# Mutating a minibinder against a HIT domain-containing protein

The target was a HIT domain-containing protein from Betaproteobacteria.

Target sequence: MLPIYAQVPQCELCNTTGGELVWRNADLRVIMVNDPHFVGFVRVVWHEHVAEMTNLTPAQRHMLLDVVFTVEQVMRDVLSPTKINLASLGNMTPHLHWHVIPRFATDVNFPNPVWALTQTQAAQTAQPCVSKAQYDTLVNALRIALWA

Starting binder sequence: SEEEKELLEKHKRTFGKLTYPFIRAGRKKGMPKATSDAILKQLAKLKEAKTAEEALKYANKVVALVLKYIAEEKAAQ

Every structure here was computed, and every verdict on binding rests on a prediction about the interface, not on a measurement.

1. L18G, in helix 1 of the binder, was predicted to destabilize the complex relative to the starting design, which served as the parent. Neither sequence docked in a reliable orientation, so no contact could be blamed. Glycine removes a hydrophobic side chain and loosens helices, and either effect may have mattered.

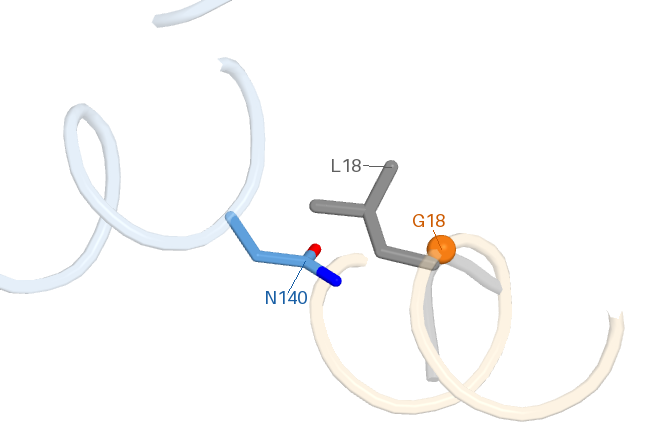
L18G near target N140, with the parent laid onto the variant's pose, the old side chain in gray, the new one in orange and target residues in blue. Here and below, any dashes link polar atoms that lie close in one sampled model; the text follows the consensus of the predictions, so the two can differ.

2. L46M, in binder helix 2, was also predicted to be destabilizing. Methionine is about as large as leucine but unbranched and more flexible. With the binding mode still uncertain, the models offered no explanation, and L46 was kept.

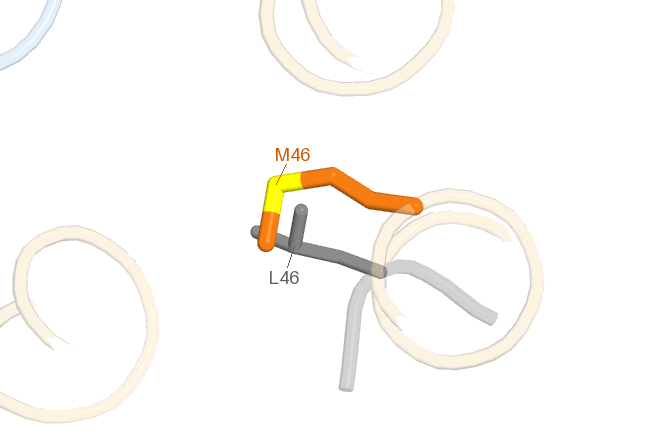
L46M, with no target residue near enough to be drawn.

3. The double mutation K10Y+E73K lowered the predicted stability of the complex. It replaced a positive charge in binder helix 1 with an aromatic ring and reversed a charge in helix 3. No dependable pose emerged, and the effects of the two mutations could not be separated. Both were discarded.

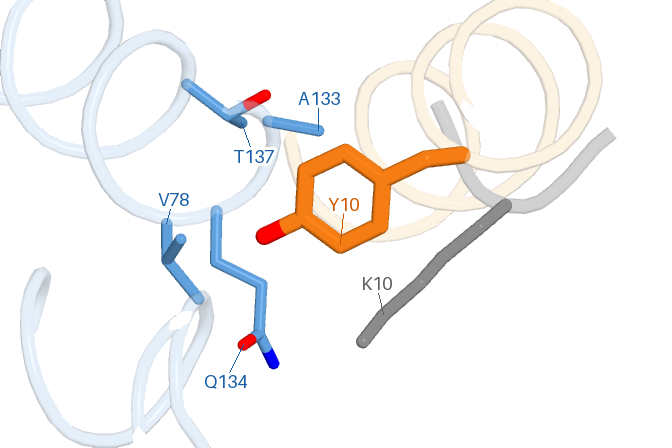
K10Y with target V78, A133, Q134 and T137, the parent laid onto the variant's pose.

4. With I70L, in binder helix 3, the complex was again predicted to be less stable than the parent's. The two residues are isomers that differ in where the side chain branches. Shape may therefore have mattered, but the docking was too uncertain to show how, and isoleucine stayed.

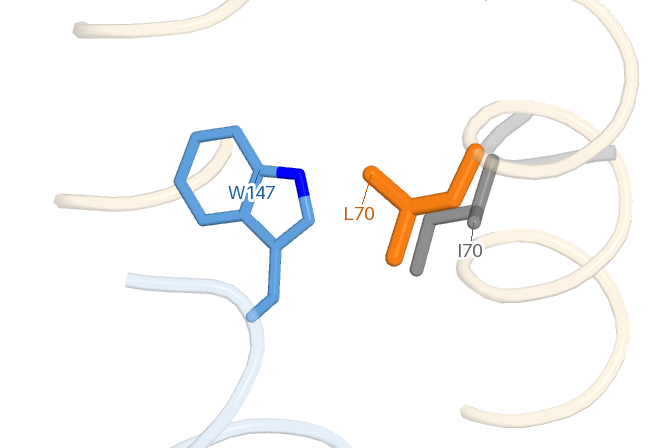
I70L beside target W147.

5. T14R was predicted to destabilize the complex. It put a long, positively charged side chain in place of a small, branched one in binder helix 1. The binder still had no settled position on the target, so contacts could not account for the result. The parent was retained.

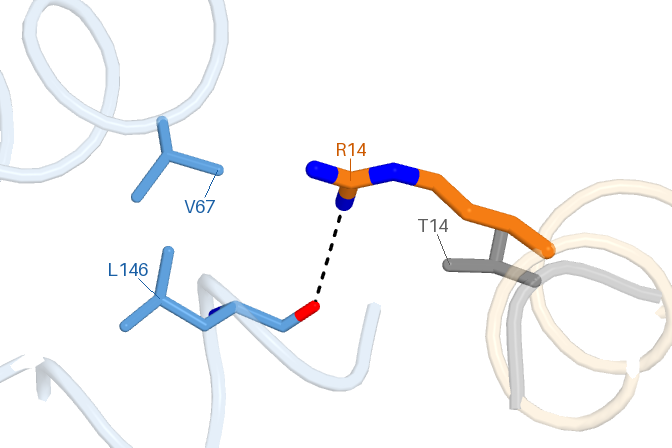
T14R with target V67 and L146, the parent laid onto the variant's pose.

6. Y69W left the predicted stability essentially unchanged. One aromatic residue gave way to a larger one in binder helix 3, without yielding a trustworthy pose. The starting design remained the parent.

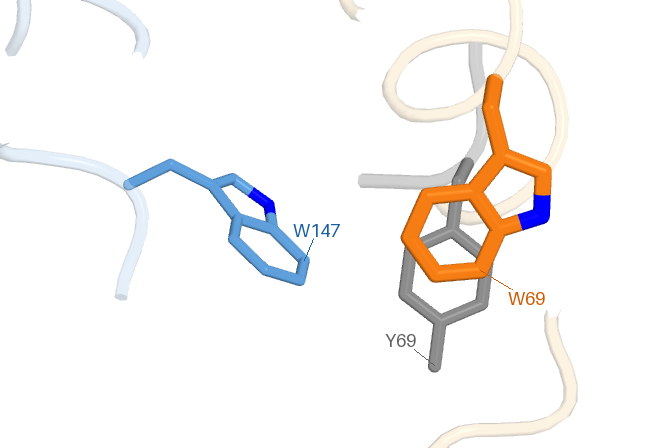
Y69W beside target W147.

7. H11L was predicted to stabilize the complex, and this variant became the parent. For the first time the binder took up a credible pose, with L11 in helix 1 resting against target T137. Threonine carries a methyl group as well as a hydroxyl, so it can accept a nonpolar neighbor. Leucine probably suited this surface better than the polar ring of histidine.

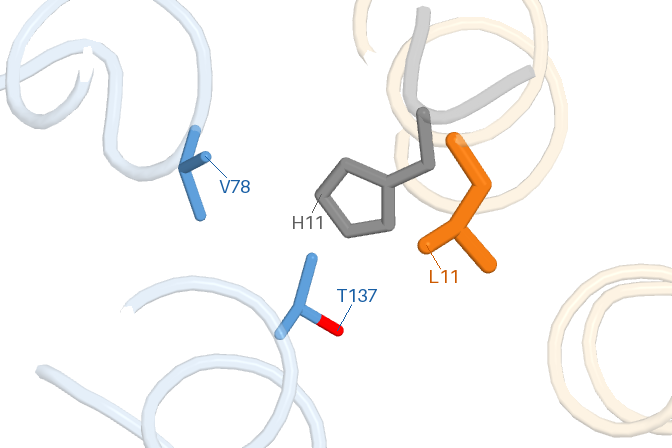
H11L with target V78 and T137.

8. A large predicted stabilization followed from L18Y, which was carried forward. In the parent, binder L18 lay against target A141 and A145. Tyrosine kept the contact with A145, gave up A141, and reached V74 and D77 on another target helix, forming a hydrogen bond to D77. It seemed well matched to this mixed site, with a ring to cover the nonpolar side chains and a hydroxyl to meet the carboxylate.

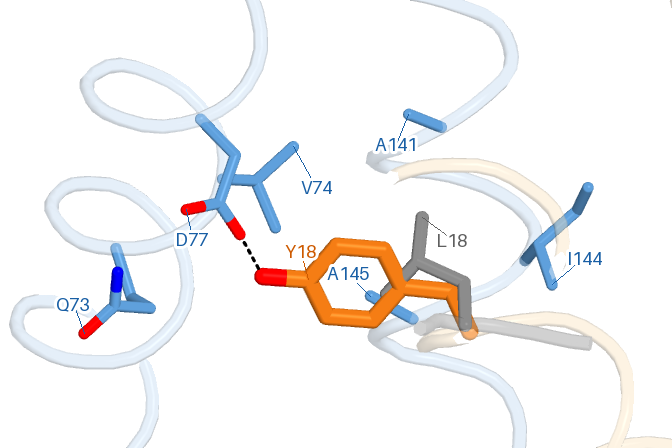
L18Y among target Q73, V74, D77, A141, I144 and A145.

9. Y18F was predicted to destabilize the complex severely. The binder's phenylalanine still touched target V74 and A145, but both the packing and the hydrogen bond with D77 disappeared. Because the two residues differ only by a hydroxyl, the comparison suggested that the link to D77 supplied much of tyrosine's advantage. Y18 was kept.

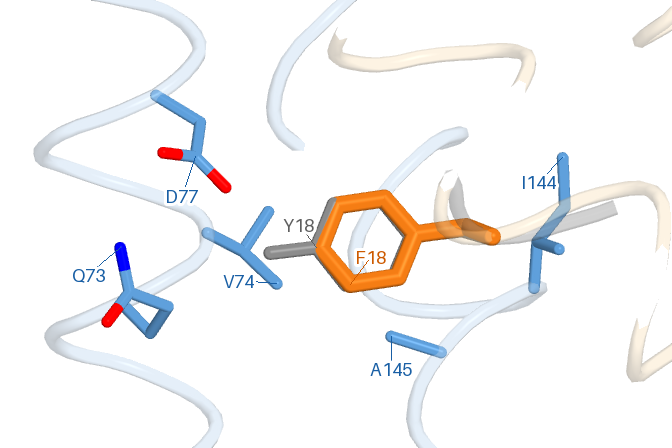
Y18F among target Q73, V74, D77, I144 and A145.

10. L67E made no appreciable difference to predicted stability. In binder helix 3, leucine had leaned on target R143, whereas glutamate formed a salt bridge with it. Elsewhere, binder L7 gained target A133 and Q134, and binder F15 shifted from T137 to N140. Binder Y18 and F22 lost their packing against target D77 and I144, respectively. The gains and losses may have canceled, and the mutation was not adopted.

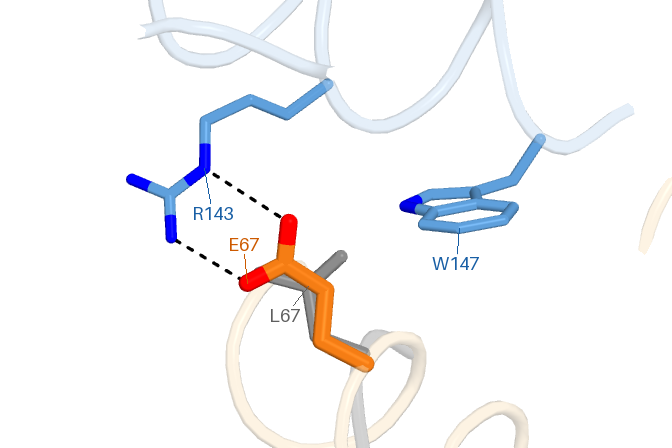
L67E with target R143 and W147, the parent laid onto the variant's pose.

11. F22S was predicted to be strongly destabilizing. The phenylalanine, in binder helix 1, had covered target I144 and W147. Serine still touched W147 and made a hydrogen bond to the backbone of I144, while binder F15 gained target N140 and A141 and binder M31 reached W147. These additions apparently could not replace a large ring on a hydrophobic surface, and F22 stayed.

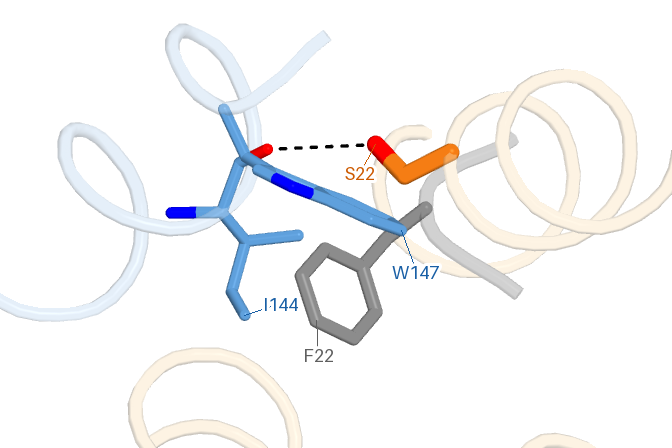
F22S with target I144 and W147.

12. Y69E reduced the predicted stability of the complex and was dropped. Binder Y69 had only grazed target W147, and glutamate made no lasting contact at all. Binder F22 also lost its contact with target I144. Since tryptophan had been tolerated in variant 6, albeit without a reliable pose, an aromatic residue here may have helped support the neighboring hydrophobic side chains.

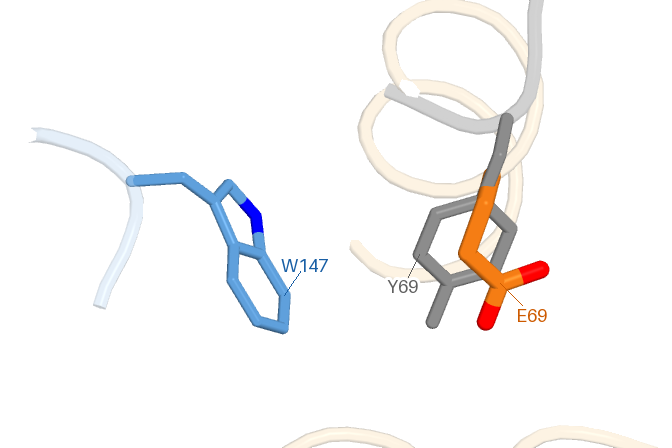
Y69E near target W147.

13. R13Y was predicted to stabilize the complex and gave the next parent. Arginine, in binder helix 1, had scarcely reached target D77 despite its complementary charge, whereas tyrosine packed against it. Binder K10 also gained a hydrogen bond to the backbone of D77, and binder T14 and F15 picked up target V78 and N140, respectively. The benefit may thus have come from better seating of the helix as much as from the ring itself.

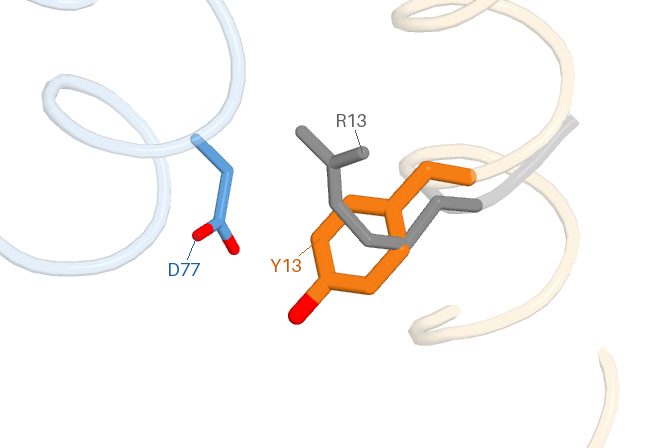
R13Y beside target D77.

14. Together, T14V+N60K raised the predicted stability further, and both were carried forward. In binder helix 1, threonine had touched target V78, while the similarly shaped but nonpolar valine packed against both V78 and D77. In helix 3, asparagine had only brushed target N140, while lysine formed a salt bridge with D136. Binder L7, F15 and L56 gained target A133, A141 and D136, respectively. Meanwhile, binder K10 lost V78 and its hydrogen bond to the D77 backbone, and binder Y13 lost D77. Both mutations made chemical sense, but neither was tested alone, so the credit could not be divided.

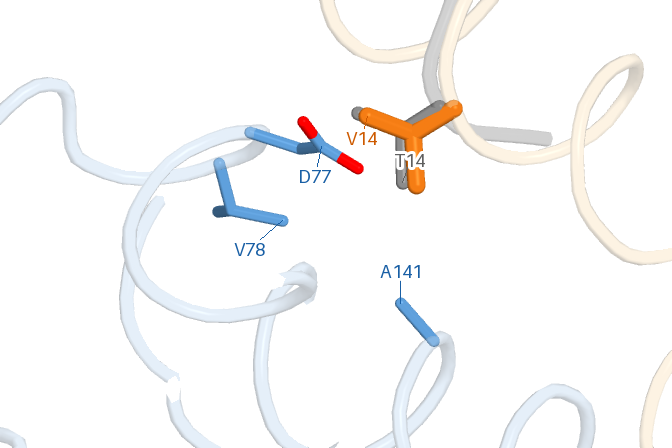
T14V with target D77, V78 and A141.

15. Introduced into the new parent, L67E was once more predicted to neither stabilize nor destabilize the complex. Binder L67 now made only glancing contact with target R143 and W147. Glutamate again paired with R143, but the salt bridge between binder K60 and target D136 was lost. An exposed ion pair often yields little, because both charges must shed water to form it, which may explain the two neutral results. Leucine was retained.

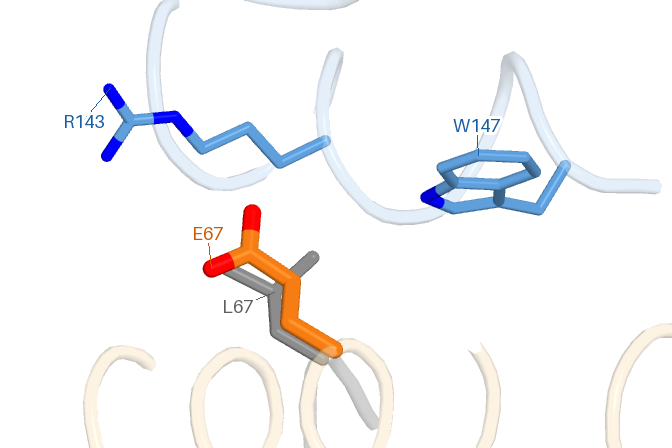
L67E with target R143 and W147.

16. V14I was predicted to destabilize the complex. At this binder position, isoleucine touched target D77 and V78 just as valine had, so the contacts did not explain the difference. Its extra carbon may have crowded a site already filled, and V14 stayed.

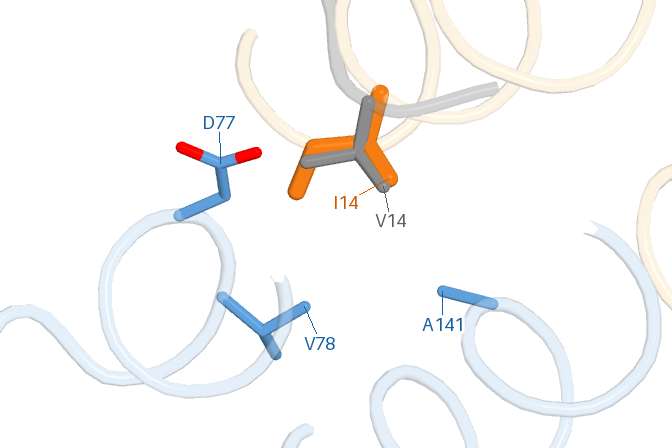
V14I with target D77, V78 and A141.

17. Predicted stability fell sharply with T19Q. Threonine, in binder helix 1, had lain at the fringe of target I144, and the longer glutamine packed against it. Binder K10 and Y13 regained target V78 and D77, respectively, while binder K60 lost its salt bridge to target D136. That bridge had vanished without net cost in variant 15, so it was unlikely to be the whole cause. A bulkier polar group may have fitted poorly beside I144, and T19 was kept.

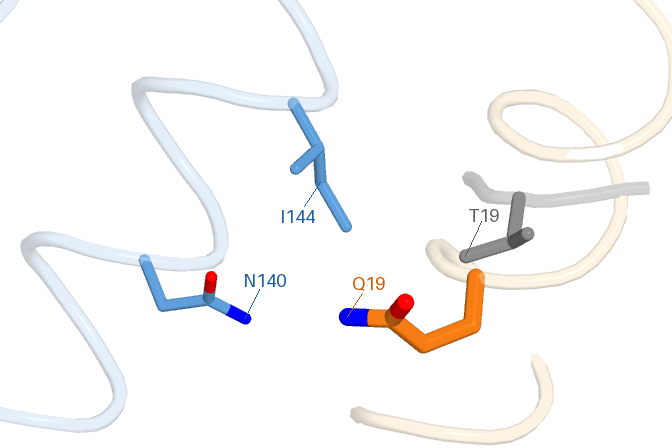
T19Q with target N140 and I144.

18. The reversion L11H was predicted to destabilize the complex greatly and was rejected. Histidine replaced leucine's packing on target T137 with a hydrogen bond. Binder F15, V66 and L67 gained target T137, I144 and R143, respectively, but binder L7 lost A133, and both L56 and K60 of the binder lost D136. Taken with variant 7, this suggested that nonpolar packing at position 11 seated the binder better than a hydrogen bond did.

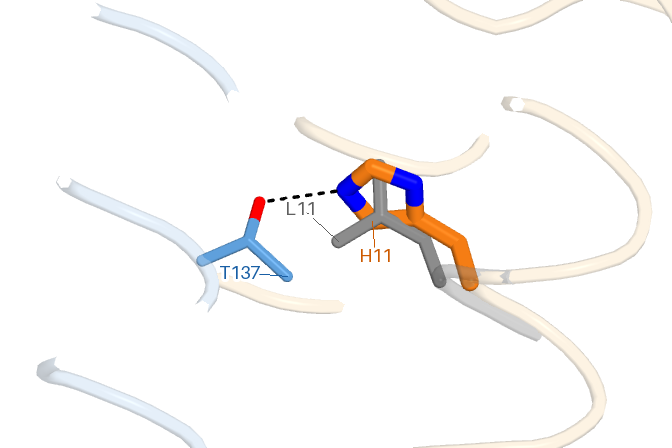
L11H beside target T137.

The best design overall was variant 14, which carried H11L+R13Y+T14V+L18Y+N60K. It had a confidently modelled interface and was predicted to form a far more stable complex than the starting design.

Final binder sequence: SEEEKELLEKLKYVFGKYTYPFIRAGRKKGMPKATSDAILKQLAKLKEAKTAEEALKYAKKVVALVLKYIAEEKAAQ

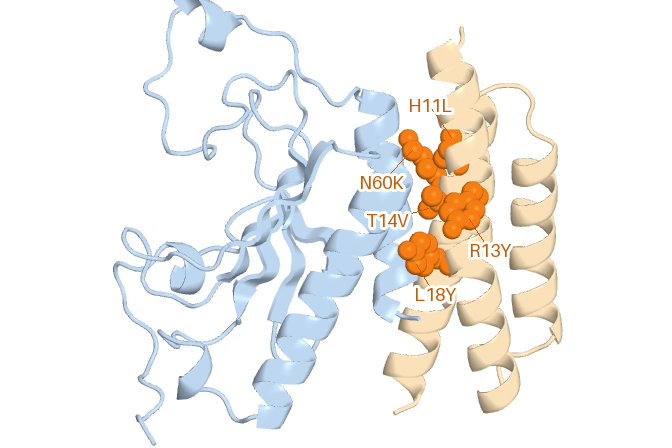
The whole final complex, with the target in pale blue, the binder in pale orange and the side chains that differ from the start as orange spheres.

The predictions favored a binder that laid helices 1 and 3 across the target's helical surface at V74–V78 and A133–W147. In helix 1, the clearest preferences were for tyrosine at 18, covering target V74 and A145 while hydrogen bonding to D77, leucine at 11 against target T137, and a large hydrophobic residue at 22, where phenylalanine met target W147. Valine was preferred to isoleucine at 14, beside target D77 and V78. Tyrosine was preferred to arginine at 13, although it kept no steady target contact in the final model. Lysine at 60 in helix 3 paired with target D136, but was favored only in combination with T14V.

The remaining contacts were not individually tested in a reliable pose. In binder helix 1, L7 packed against target A133 and Q134, and F15 against N140, A141 and I144, while K10 hydrogen bonded to S80 and K17 formed a salt bridge with D77. In binder helix 3, L56 met target D136, V63 lay against N140, R143 and I144, and I70 touched W147.

The predictions disfavored removing the hydroxyl at binder position 18, placing histidine at 11 or serine at 22, enlarging the side chains at 14 and 19, and putting glutamate at 69. A salt bridge from position 67 to target R143 brought no net gain. Overall, they favored snug nonpolar packing reinforced by a hydrogen bond to target D77, and gave no reward for exchanging that packing for new polar contacts.